# Side-chain replacements in a minibinder against an SRPBCC family protein

An exposed β-strand beside a helix poses a mixed chemical problem: a binder must satisfy backbone hydrogen bonds while accommodating charged and nonpolar side chains that lie close together. The target here, an SRPBCC family protein from Actinomycetes, presents such a site to a 69-residue minibinder.

Target sequence: MRLRRRAVPEPVRHRDSLLPGERVLAWATLPRAGRARSYAVATQRALHAEVLPTGRVPWDAVVRASWDEPWLDVLVDVAGAGRRRVRLELTEPGEVPVVVRERVNASIVVAQRVELRDNAGARLVGRRGSDDGVLRWDVVFDAGLDPQDPMLRDLAEAALAELRSGWGV

Starting binder sequence: MIKTEEEAKKELEKRLKEAKKEGKDKVTIEVSPSVPSSAFKPYIGALPFEIEAGGPQKISIDLKKLEER

All structures and outcomes reflect a computed view of the interface, not laboratory measurements.

In the starting model, binder F49, I51 and A53 run along and just past the binder's second strand, pairing with the backbone of target W67, A65 and V63. Binder P33, V35 and S37 in a loop, and Q57 and I59 on the third strand, face the target helix bearing R101, E102 and N105. Each mutant is built on and compared with the baseline, the best design so far. Replacements always refer to the binder.

## The paired strand and its flanking loops

The prediction for P36W with E52W is a large loss in affinity. Binder E52, on the second strand, forms salt bridges with target R64 and R123, whereas tryptophan lies against target V63, R64 and L75. Loop position 36 has little contact to lose. Lost charge pairing is a plausible cause, although binder E50 picks up a bridge to target R64.

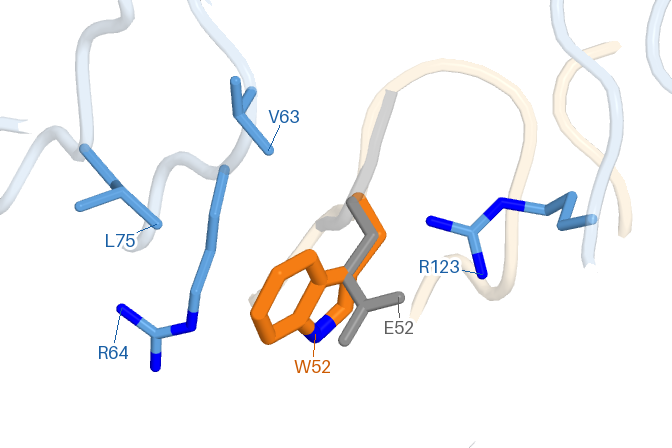
E52W beside target V63, R64, L75 and R123, with the old side chain gray, the new one orange and target residues blue. Only one of the repeated predictions is pictured each time, with dashes for its possible hydrogen bonds; the text goes by what most predictions agree on, which may be fewer bonds.

With S37K, F49M and A53L in place, the binder is predicted to bind far more loosely. Lysine loses the hydrogen bond to target E102, and methionine no longer covers target A65 and S66. Leucine reaches target V125, D138 and V140 but gives up backbone pairing with V63, suggesting that new side-chain contacts compensate poorly for a disturbed strand.

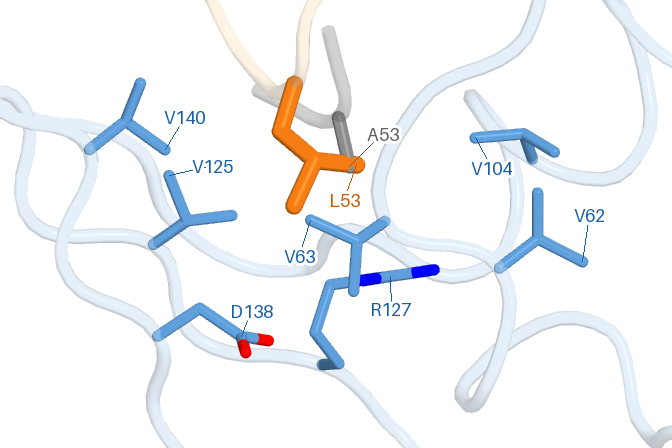
A53L among target V63, V125, R127, D138 and V140.

The computed result for A46V with F49R is a large loss of binding. Loop position 46 loses its hold on target W67 and P97. Arginine retains the backbone pairing and forms a salt bridge with target D68, but the phenylalanine's packing between target strand and helix disappears. That packing probably matters more than the added charge pair.

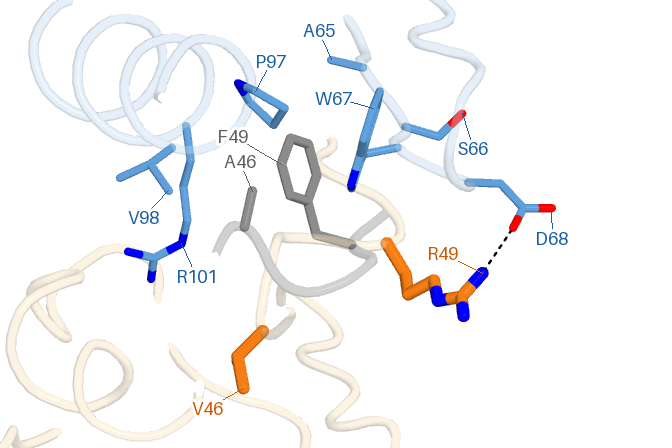
F49R and A46V near target W67, D68, P97 and R101.

The expected effect of A46F with Q57H is a weaker interaction. Phenylalanine at 46 finds no lasting contact. Binder Q57 hydrogen-bonds to target R101 and N105, while histidine keeps only R101, perhaps because its ring cannot reproduce the reach of the flexible amide. Either replacement could be responsible.

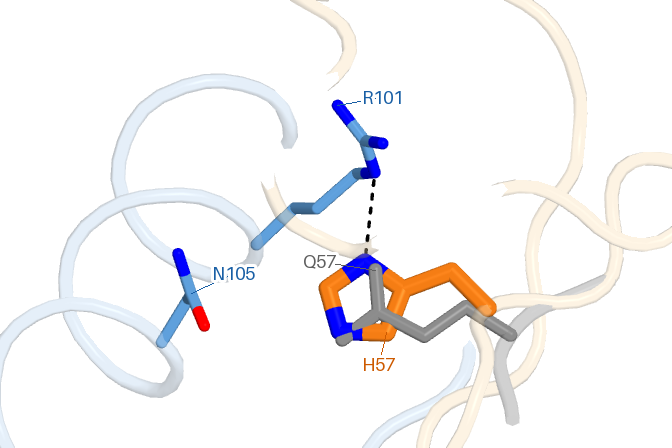
Q57H beside target R101 and N105.

Introduced together, P33T and A53E are predicted to impair binding severely. Threonine loses the loop's backbone hydrogen bond to target N105. Glutamate forms a salt bridge with target R83, but sits near the like charge of target D138 and loses backbone pairing with V63. The neighbouring binder E52 also loses its bridge to target R123.

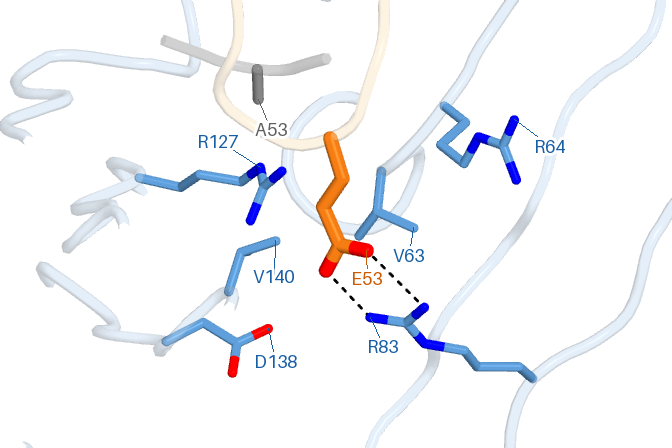
A53E near target V63, R83 and D138, with the old binder laid onto the new pose.

For S37N with A53V, the prediction is a gain in affinity. Asparagine keeps a hydrogen bond to target E102 and adds others to R101 and the V98 backbone. Valine preserves pairing with target V63, unlike leucine or glutamate, and extends its packing to target I108, consistent with a site suited to a compact nonpolar group. Both replacements enter the baseline, their separate contributions unresolved.

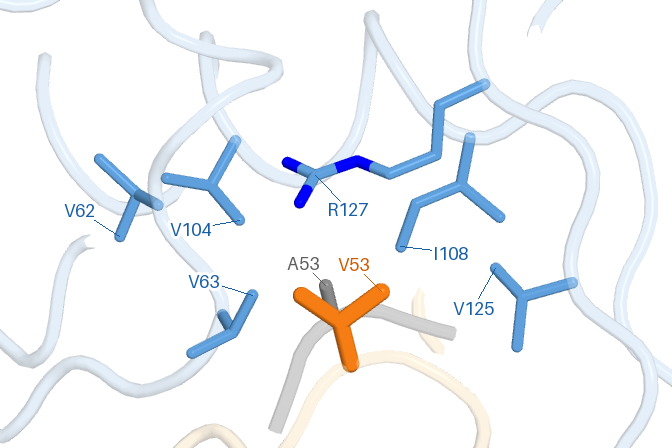
A53V among target V63, V104, I108, V125 and R127.

## Charged and aromatic positions on the second strand

Once N37G and E52K are introduced, modelled binding becomes much looser. Glycine removes the side chain that hydrogen-bonds to the target helix. Lysine still lies against target R64, but puts a positive charge where glutamate paired with target R64 and R123. Both changes plausibly contribute.

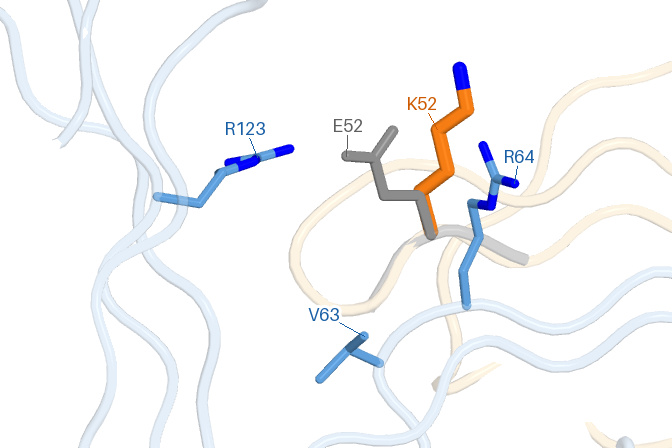
E52K beside target V63, R64 and R123.

The computed result for A46S with E52D is essentially no change in binding. Aspartate, though shorter, maintains salt bridges with target R64 and R123, suggesting that charge matters more here than length. Serine at 46 gains a backbone hydrogen bond to target W67 without evident benefit, and the baseline stands.

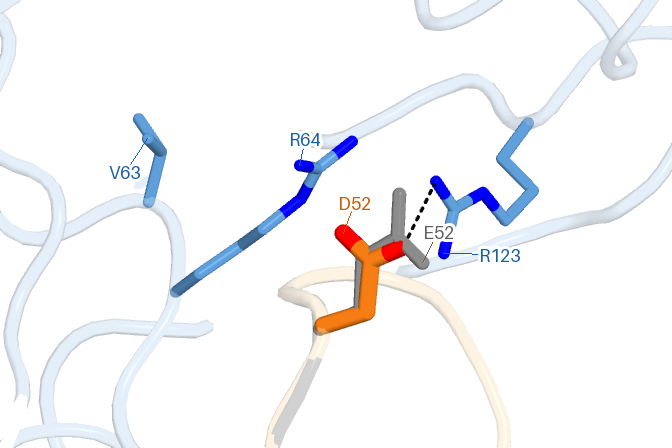
E52D with target V63, R64 and R123.

F49Y with E52F is expected to weaken the interaction. Tyrosine retains most of the aromatic packing, losing target V100 but hydrogen-bonding to the backbone of target P97. Phenylalanine at 52 rests on target R64 and cannot form salt bridges. The missing acid is the likelier cause, so this mutant says little about tyrosine itself.

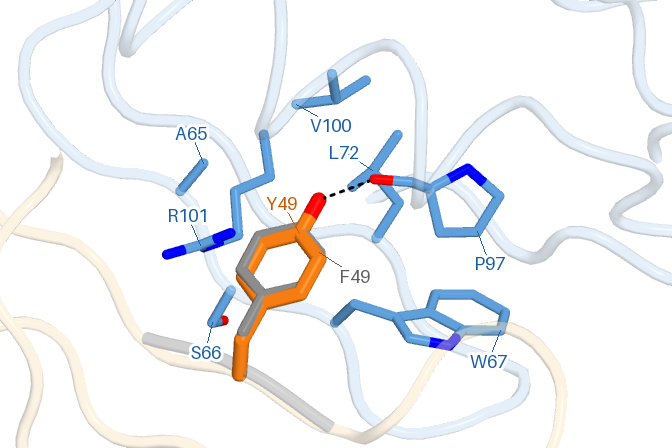
F49Y among target A65, W67, P97, V100 and R101.

## The helix-facing loop and neighbouring strands

When introduced into the baseline, N37S, I44L and P48G improve predicted binding. Serine hydrogen-bonds to target R101 and E102 but releases V98. Leucine in the loop only brushes target V98, as glycine on the second strand does target W67.

Nearby, binder L47 gains a backbone hydrogen bond to target W67, and binder E50 settles against target S66, although binder F49 and I51 lose some packing. Removing proline's constraint may let the strand adjust, but the contacts do not establish this. All three replacements are carried forward.

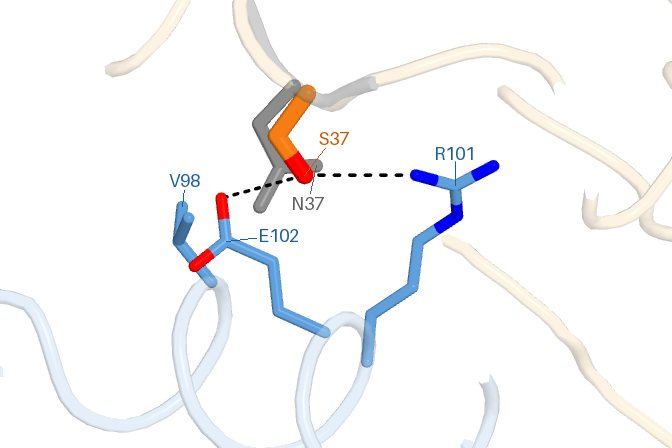
N37S beside target V98, R101 and E102.

The prediction for E52D with I59L is no real difference in affinity. In this baseline's model, binder E52 only rests against target R64, and aspartate adds a salt bridge to target R123. Leucine at 59 largely withdraws from target R101, while binder I51 regains contact with it. These shifts may offset one another, and neither replacement is kept.

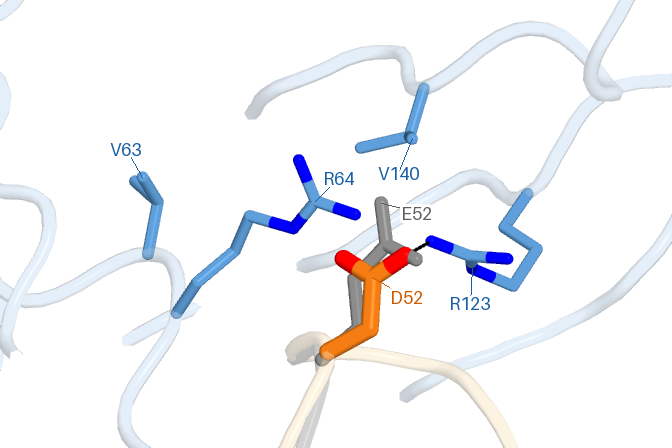
E52D near target V63, R64, R123 and V140.

With F40H and E50F in place, the binder is predicted to bind more loosely. Loop position 40 only grazes target R101 with either side chain, and phenylalanine at strand position 50 adds contact with target R64. However, hydrogen bonds from binder P33 to target N105 and binder S37 to target R101 disappear, so the cost may be indirect.

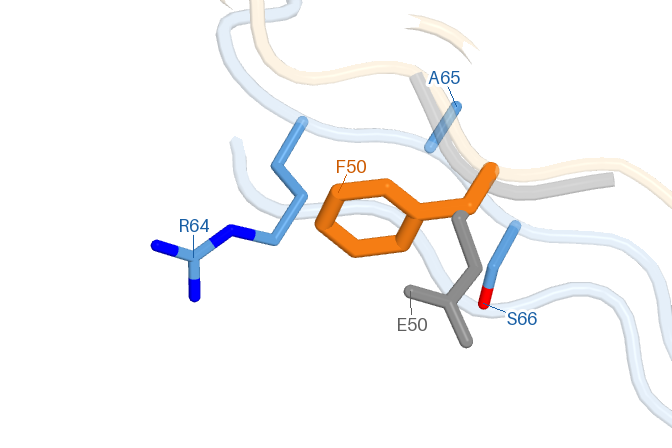
E50F beside target R64, A65 and S66.

The computed result for S37N with G48I is a gain in binding. Asparagine again engages target V98 and keeps the hydrogen bond to R101, while contact with E102 is lost. Isoleucine lies against target D68, where glycine offers no side chain. Both join the baseline. Because improved mutants exchange serine and asparagine in both directions, neither is established as superior at 37.

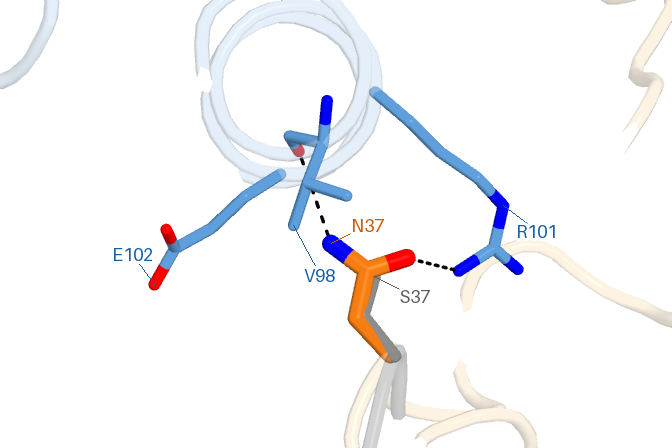
S37N beside target V98, R101 and E102.

## The interface rim and centre

E52D with K65V is expected to leave the interaction much as it is. Aspartate keeps the salt bridge to target R123 but only packs against R64. Valine, on the binder's second helix, removes a salt bridge to target E69, which therefore appears to contribute little. The baseline is retained.

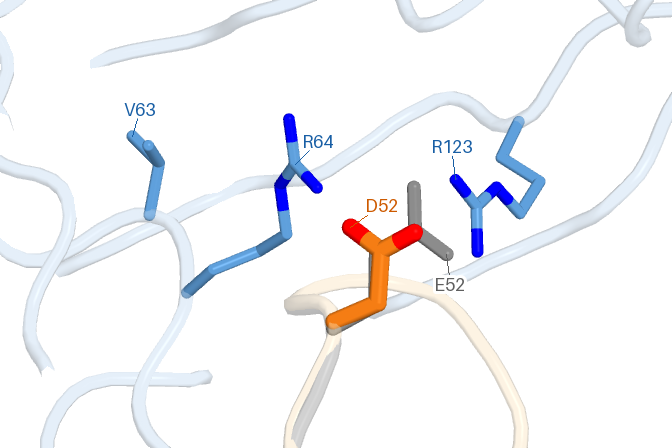
E52D alongside target V63, R64 and R123.

Introduced together, P36Y and F49V greatly impair predicted binding. Position 36 remains marginal to the interface. Valine preserves backbone pairing with target W67 and contact with R101, but loses the ring's packing against target A65, S66, W67 and P97. A small hydrophobic group apparently cannot span this surface.

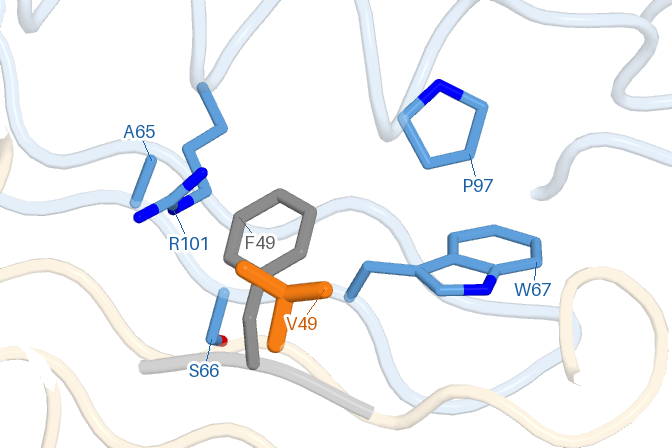
F49V among target A65, S66, W67, P97 and R101.

For G55W with K65H, predicted affinity is about the same. Tryptophan in the loop after the second strand merely skims target R123, V140, F141 and D142, and histidine loses the salt bridge to target E69. Bulk without close packing seems to offer little, and neither replacement is adopted.

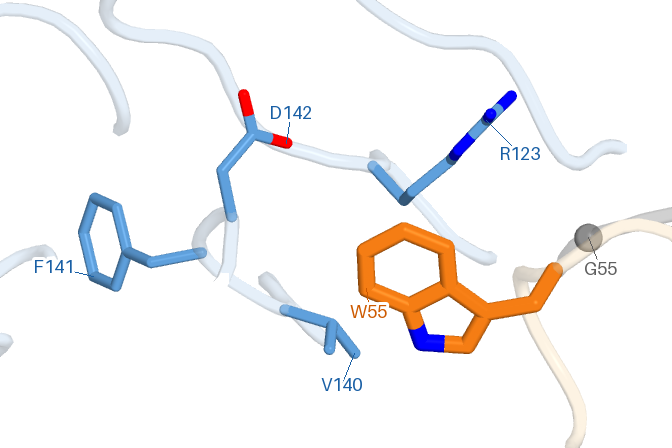
G55W near target R123, V140, F141 and D142.

With E52D and K65A in place, the binder is predicted to bind about as before. Aspartate maintains salt bridges to target R64 and R123, while alanine cannot reach target E69. This again suggests that either acid serves at 52 and that the lysine is dispensable. The baseline is unchanged.

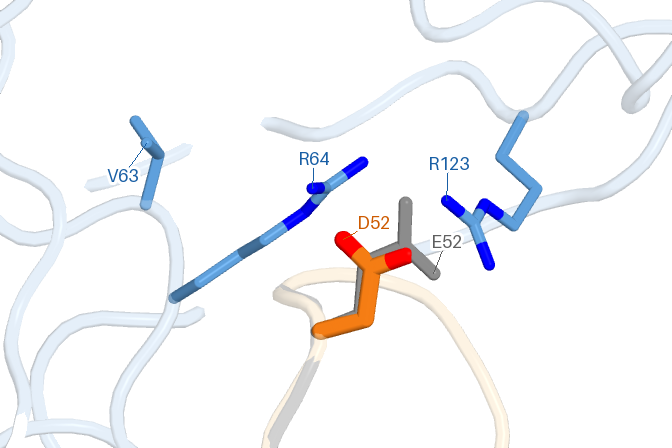
E52D next to target V63, R64 and R123.

The computed result for I51V with Q57A is a large loss of binding. Valine keeps backbone pairing with target A65 but shifts its packing from target R101 to V104. Alanine abolishes the hydrogen bonds to target R101 and N105, and binder E52 loses its bridge to target R64. Joint withdrawal from target R101 may explain the size of the loss.

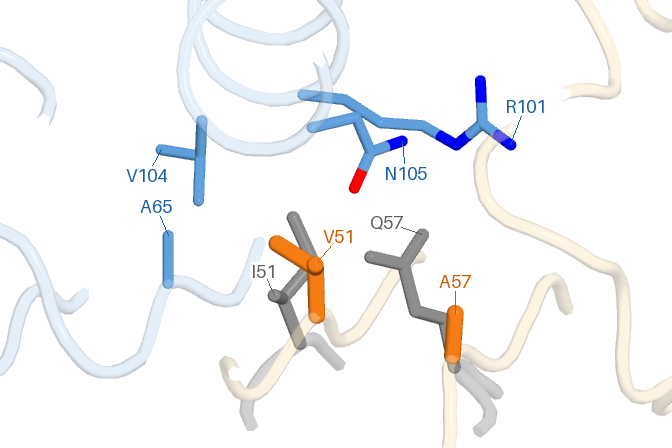
I51V and Q57A near target A65, R101, V104 and N105.

## The whole interface

The best design overall is the baseline established by S37N with G48I. It differs from the start by S37N, I44L, P48I and A53V, has a confidently modelled interface, and is predicted to bind far better.

Final binder sequence: MIKTEEEAKKELEKRLKEAKKEGKDKVTIEVSPSVPNSAFKPYLGALIFEIEVGGPQKISIDLKKLEER

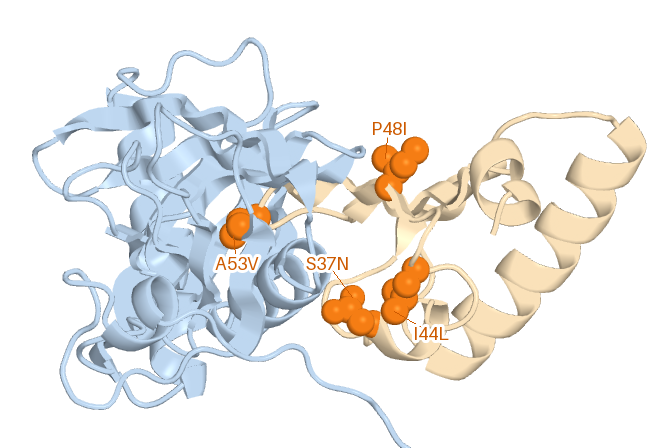
The final complex, with the target pale blue, the binder pale orange and side chains that differ from the start as orange spheres.

The predictions favor a binder whose positions 49, 51 and 53 pair with the backbone of target W67, A65 and V63. Side-chain preferences are inferences, since every mutant combines replacements. They point to phenylalanine at 49 spanning the target strand and helix, isoleucine at 51, either acid at 52 facing target R64 and R123, and a compact nonpolar residue such as valine at 53.

Against the target helix, the favored binder keeps P33 and Q57 for hydrogen bonds to target N105, with Q57 also engaging target R101, and a small polar side chain, serine or asparagine, at 37. Replacements at 48 accompany gains, with isoleucine providing contact with target D68. Binder position 65 tolerates varied side chains, and 55 accepts tryptophan.

The predictions disfavor aromatic or positive residues at 52, methionine, arginine or valine at 49, leucine or glutamate at 53, and loss of the amide at 57. Above all, they disfavor new contacts gained at the expense of strand pairing or the hydrogen bonds to target N105.